# Side-chain preferences of a minibinder against ZapA

The target is the cell division protein ZapA from Bacteroidota, and the sequence used may represent one domain of it. Its binding site combines a strand region with a long, largely hydrophobic helical surface that also carries charged residues.

Target sequence: MAEETRTWILLGRRLTIQAPPETIARLDALLAEMDRQAHAMRKLRPEADELTHWLMAMLSVLDTLATQIHRYETFCQRIEALLPPNLTPSV

Starting binder sequence: MSEEELIKIVKEGSKALIEKANEAEDEFDKFLIYFADIALKMQPKIEILKLKIKKLKKKKKKKN

The two are predicted to dock like this:
Amino acid sequence: MAEETRTWILLGRRLTIQAPPETIARLDALLAEMDRQAHAMRKLRPEADELTHWLMAMLSVLDTLATQIHRYETFCQRIEALLPPNLTPSV
Amino acid sequence: MSEEELIKIVKEGSKALIEKANEAEDEFDKFLIYFADIALKMQPKIEILKLKIKKLKKKKKKKN
Repeated sequence: MAEETRTWILLGRRLTIQAPPETIARLDALLAEMDRQAHAMRKLRPEADELTHWLMAMLSVLDTLATQIHRYETFCQRIEALLPPNLTPSV
Repeated sequence: MSEEELIKIVKEGSKALIEKANEAEDEFDKFLIYFADIALKMQPKIEILKLKIKKLKKKKKKKN
């Protein structure tokens, strides 16, 4: 598959990646969410500098991903508990 | 999208990010790229878990 080149501006820095289109699309969505979170962090901590807002946004994005993974893992476990066999403590 | 297609996309994307990180001269640029790599790897875990949930729901319905 042909690779595409995409450039983003983060903290005044150019990040240029050459990758398959599907990777570019996923990175584009990830970095758009980063930008939204950084704007939110600026409102929360207006006294902090831009780097601090960006680092807070990074942590927020990772926390959101980890939380969603945990929620889905927990849901899988709950469904598995409803599948029987000899798991019922009636014995 | 299948779990196999997801894994391939993530592997190809991570390879591209790691190659870019190895070429970066600025340590902060490396940091940004590694963050993107970590996040890129976490996203498909959610999609894979959603597929697993669909399979488990089918097992539950089969009982009914």

The 64-residue binder has two helices joined by a loop. All structures are predicted, and every outcome rests on a computed assessment of the interface, not on a measurement. Each trial modifies the baseline, the best design so far. Residues belong to the binder unless identified as the target's.

## The first helix and the far end of the second

Trial 1 introduces G13->N in helix 1, and predicted binding is weaker. Glycine only grazes target T23, whereas asparagine packs against it and forms a hydrogen bond. However, A16 loses target A19, and E47 loses its salt bridge to target R26. The added side chain may shift the binder enough to cost more than it gains.

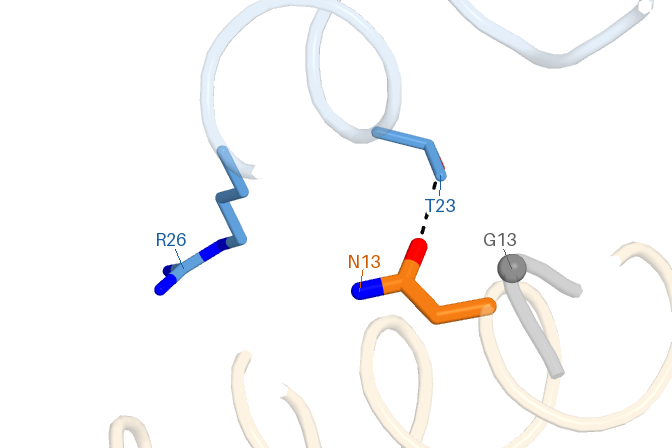
G13->N beside target T23 and R26, with the old side chain in gray, the new one in orange and target residues in blue. In every panel, a dashed line is a polar contact in that particular model; only those that persist from model to model count as bonds in the text.

Trial 2 combines I9->W, L17->M and L32->Y and scores far below the baseline. Originally, I9 rests on target E22, L17 on target I17 and L27, and L32 of helix 2 on target W54. The variant cannot be placed reliably, so crowding by the two new aromatic rings is only a possibility.

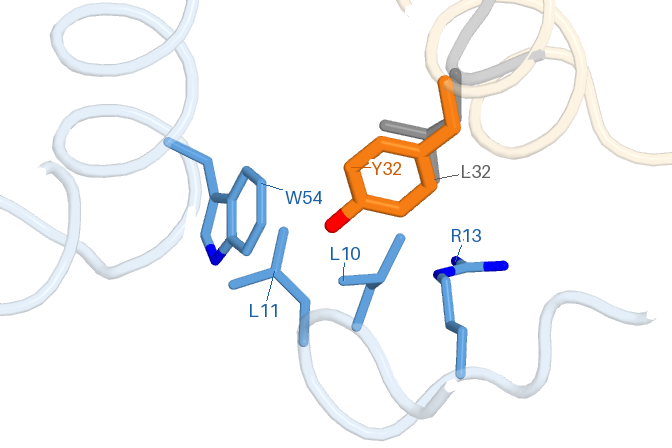
L32->Y with target L10, L11, R13 and W54.

In trial 3, A16->I, K52->R and K57->L come out ahead in the prediction, and all three are carried forward. I16 keeps the contact with target A19 using a larger hydrophobic side chain. Late in helix 2, L57 meets target I79 where lysine met target F75, while R52 gives up lysine's packing on target C76 and salt bridge to target E80. Added nonpolar surface plausibly outweighs that loss, although no mutation is isolated.

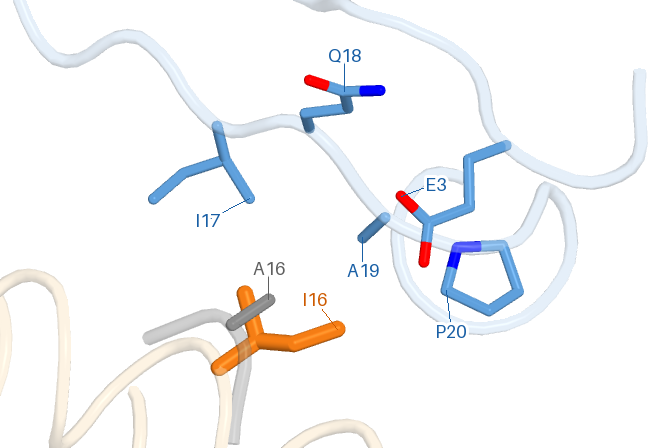
A16->I among target I17, Q18, A19 and P20.

## The target's strands and adjoining helices

Trial 4, D29->A near the start of helix 2, underperforms in silico. Alanine cannot keep aspartate's salt bridge to target R13, and a new contact between L32 and target W54 does not compensate. This suggests that the charge pair is useful.

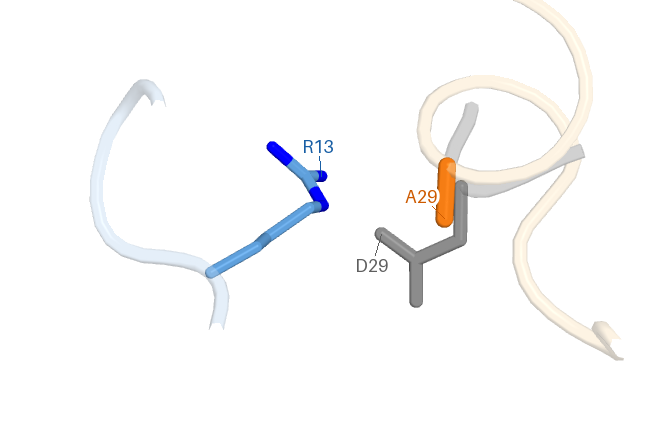
D29->A next to target R13.

Trial 5 makes D26->S, F28->M and K45->A, leaving predicted binding essentially unchanged and the baseline in place. In the loop, S26 replaces a salt bridge to target R13 with a hydrogen bond. M28 retains target R13 and L51 but not target L11, and A45 retains target I69 but not the salt bridge to target E73. New packing of L32 and F35 against target W54 may offset these losses.

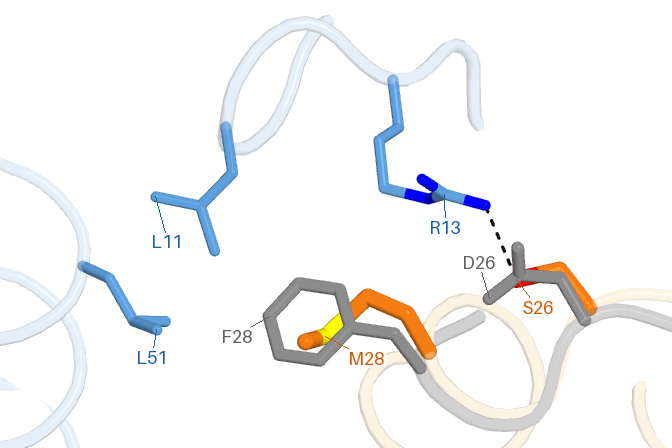
F28->M and D26->S with target L11, R13 and L51.

With K20->Y and L40->T, trial 6 falls far behind in the prediction. In the baseline, K20 of helix 1 hydrogen-bonds to the backbone of target T16 and lies against target I17, while L40 of helix 2 touches target R26. No dependable arrangement emerges for the variant. Tyrosine may fit the strand edge poorly, or the short, branched threonine may weaken helix 2 and its packing.

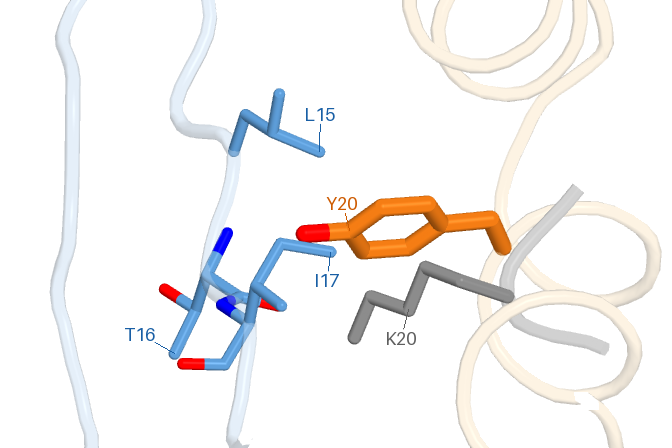
K20->Y near target L15, T16 and I17, with the variant laid onto the earlier design's pose.

Trial 7 pairs F28->M with A36->I and scores above the baseline, which it replaces. M28 again keeps target R13 and L51 and releases target L11, which L32 now contacts. A36 scarcely reaches target L27 and L30, whereas isoleucine packs against target L31; L40 meanwhile loses its packing on target R26. Better filling of this leucine-rich patch is a likely explanation, but A36->I is not tested alone.

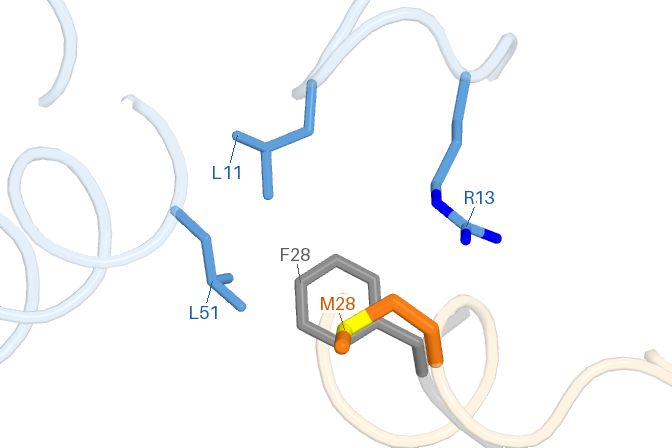
F28->M beside target L11, R13 and L51.

## Packing along both binder helices

Trial 8 introduces L32->I, F35->L and I46->L, scores level with the baseline and is not retained. I32 keeps target L11 and trades target M58 for target W54. L35 holds target M58 but loses target L59 and L62, and L46 preserves the contacts with target Q68, I69 and Y72. This face of helix 2 appears to tolerate conservative hydrophobic exchanges.

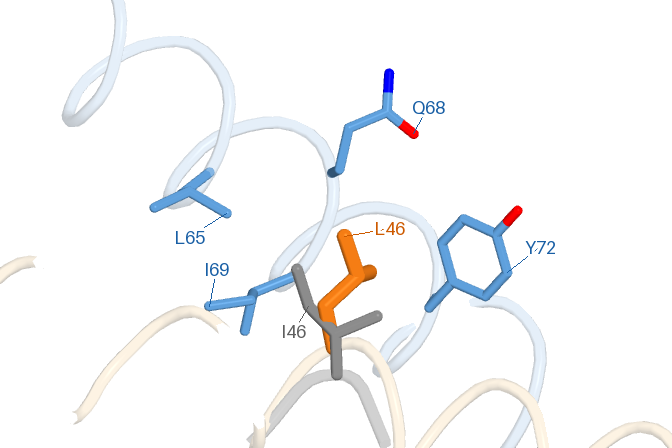
I46->L among target L65, Q68, I69 and Y72.

Trial 9 applies I9->R, D26->W and I46->F, and predicted binding is far weaker. The mutations replace the side chain resting on target E22, remove a charged partner of target R13 and enlarge the residue facing target Q68, I69 and Y72. Any of these could be disruptive, and the modelled complex is too uncertain to distinguish them.

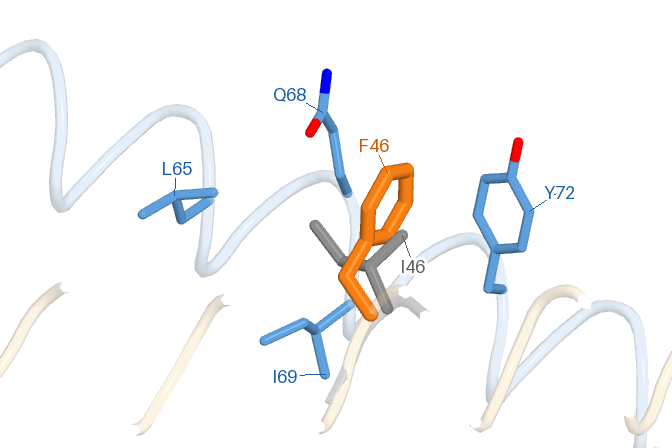
I46->F with target L65, Q68, I69 and Y72.

In trial 10, M1->A, L6->N and K45->T underperform by a wide margin in silico. A1 loses methionine's contact with target E22, while T45 still meets target I69. N6 hydrogen-bonds to target R26, which leucine only brushed, and the E47 salt bridge to that arginine disappears. R52 gains target C76 and E80 without rescuing the design. The asparagine may divert target R26 or destabilize helix 1.

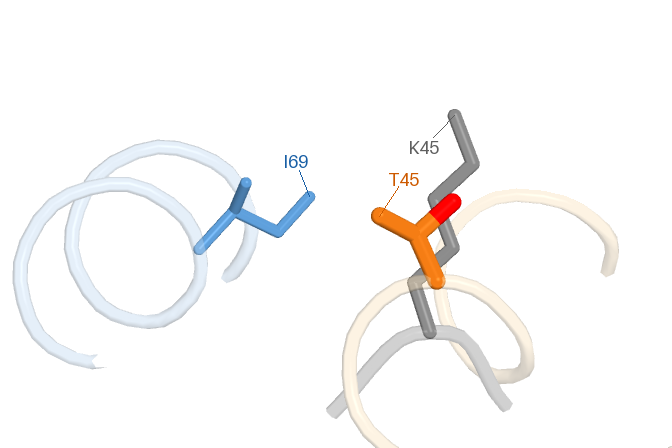
K45->T beside target I69.

Trial 11, comprising I9->T, L17->Y and M28->Y, scores far below the baseline. T9 loses target E22, Y17 keeps target I17 but loses target L27, and Y28 has the same partners as methionine. Elsewhere, I16, L32 and I33 separate from target A19, L11 and L15 respectively. Despite new contacts for L32 and F35, the pattern suggests a poorer fit along the target's strands.

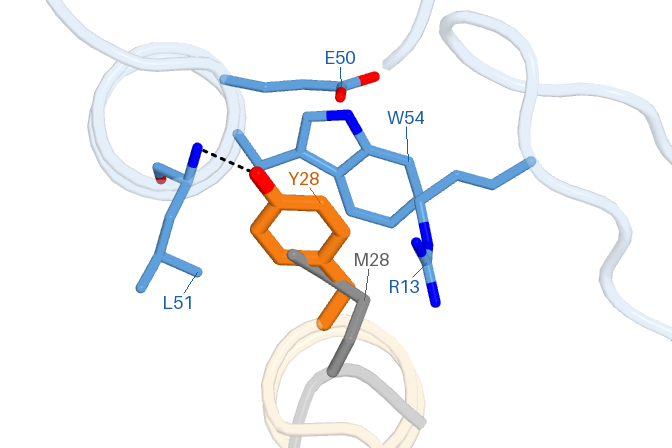
M28->Y with target R13, E50, L51 and W54, with the old binder laid onto the new pose.

## The surroundings of target R26 and the flanking surfaces

Trial 12 makes the single mutation L40->Y, which strengthens predicted binding and joins the baseline. Leucine by now makes only glancing contact with target R26, L27 and L30, whereas tyrosine packs against target T23, R26 and L27. Its longer, flat side chain probably spans a gap and suits a surface of mixed polar and nonpolar character.

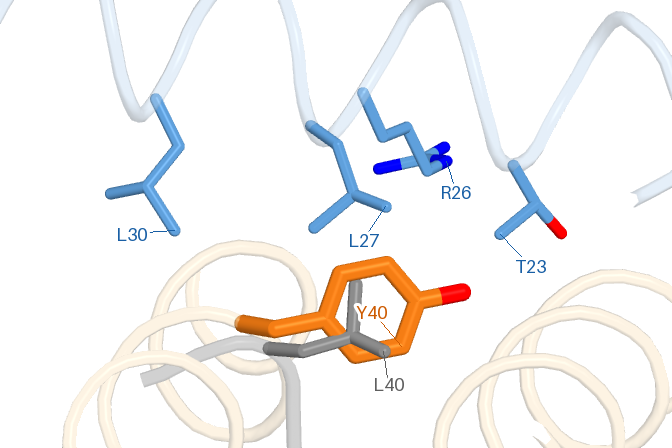
L40->Y among target T23, R26, L27 and L30.

Trial 13 combines G13->D, L49->Y and K59->A and comes out far behind in the prediction. D13 hydrogen-bonds to target T23 and pairs with target R26, but Y40 loses target T23 and E47 loses its salt bridge. Y49 trades target I69 for target C76 and hydrogen-bonds to target E73, while position 59 has no stable contact in either form. The resemblance to trial 1 points toward position 13, although Y49 may also contribute.

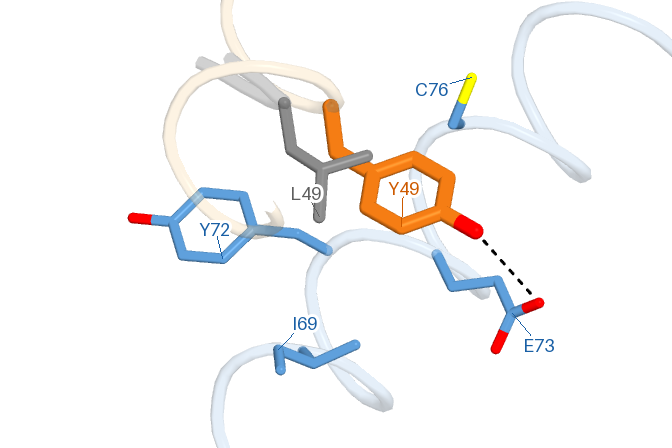
L49->Y with target I69, Y72, E73 and C76.

For trial 14, I33->N and E47->L give far weaker predicted binding. The first puts a polar amide where isoleucine packs against target L15, and the second removes the charge that pairs with target R26. Both look chemically mismatched, but the variant yields no trustworthy complex to confirm this.

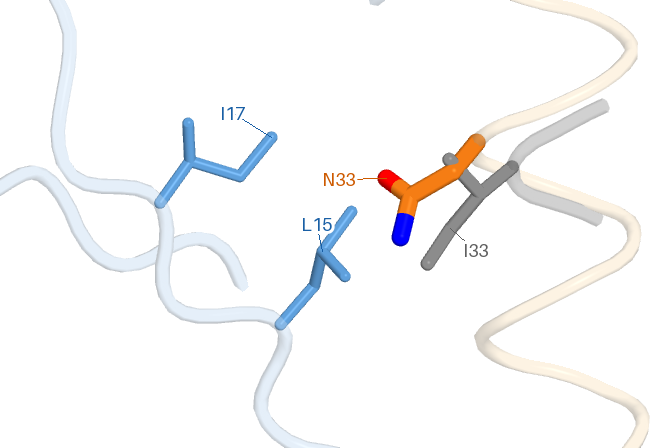
I33->N near target L15 and I17.

Trial 15 tests L17->M, F31->H and L57->V, which perform on a par with the baseline in silico and are not kept. M17 preserves the contact with target L27, H31 loses target L55, and the shorter V57 hardly reaches target I79. The contacts do not explain why these losses cost so little. Methionine's tolerance here suggests that it was not the main problem in trial 2.

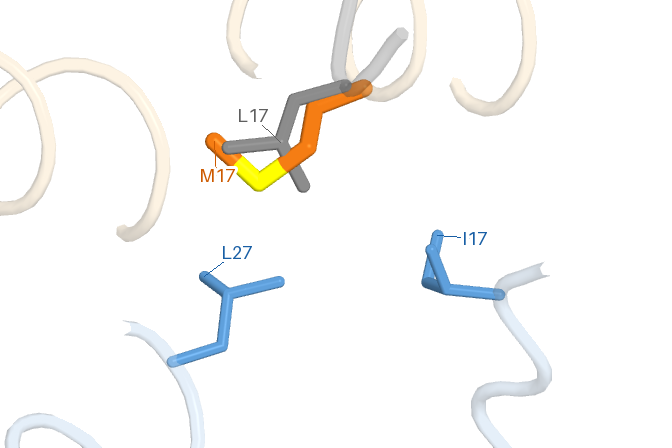
L17->M beside target I17 and L27.

Trial 16 introduces P44->M, I53->G and K63->N along helix 2, outperforms the baseline in silico and is adopted. M44 packs against target R26, which proline only skimmed, and N63 lightly touches target L83 and P84. G53 surrenders most of isoleucine's packing on target Y72, F75 and C76. Elsewhere, F31 gains target M58, F35 gains target M34 and M28 loses target L51, while Q43 exchanges target L65 for a hydrogen bond to the backbone of target R26. Removing a mid-helix proline may let the helix seat better, but the individual effects are unresolved.

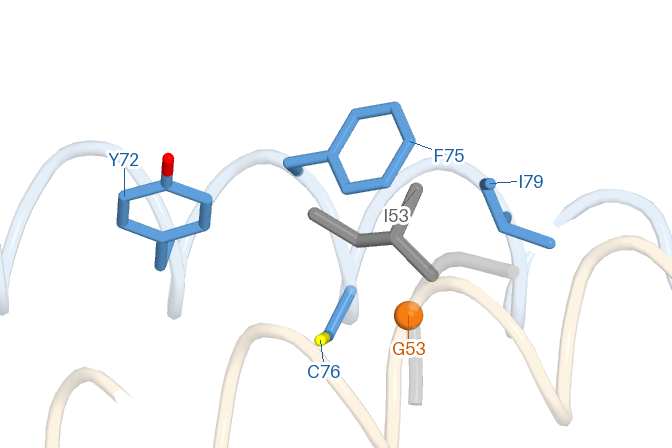
I53->G with target Y72, F75, C76 and I79.

## The complete interface

The trial 16 design is the best overall, scoring far above the start with a confidently predicted interface. It carries A16->I, F28->M, A36->I, L40->Y, P44->M, K52->R, I53->G, K57->L and K63->N.

Final binder sequence: MSEEELIKIVKEGSKILIEKANEAEDEMDKFLIYFIDIAYKMQMKIEILKLRGKKLLKKKKKNN

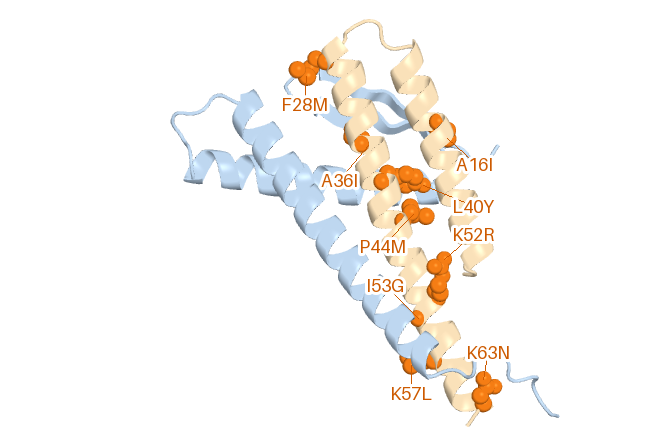
The final complex, with the target in pale blue, the binder in pale orange and side chains that differ from the start as orange spheres.

The predictions favor a long hydrophobic face on helix 2, with F35, I36, M42, I46, L49 and L56 against the target's helices and L32 and I33 against its strands. Single mutations give the clearest support for tyrosine at 40, an acidic residue at 29 opposite target R13, and glycine at 13. Grouped mutations suggest keeping E47 paired with target R26, K20 at the strand edge, and nonaromatic hydrophobic residues at 9, 16, 17, 36 and 44.

The predictions disfavor asparagine or aspartate at 13. With less certainty, they also disfavor polar replacements at 6, 33 and 40 that offer little packing surface, and aromatic rings at 9, 17, 20, 32 and 46. New hydrogen bonds near target T23 and R26 bring no predicted gain in the variants that lose the E47 salt bridge, whereas filling loosely packed space while preserving that pair is favored.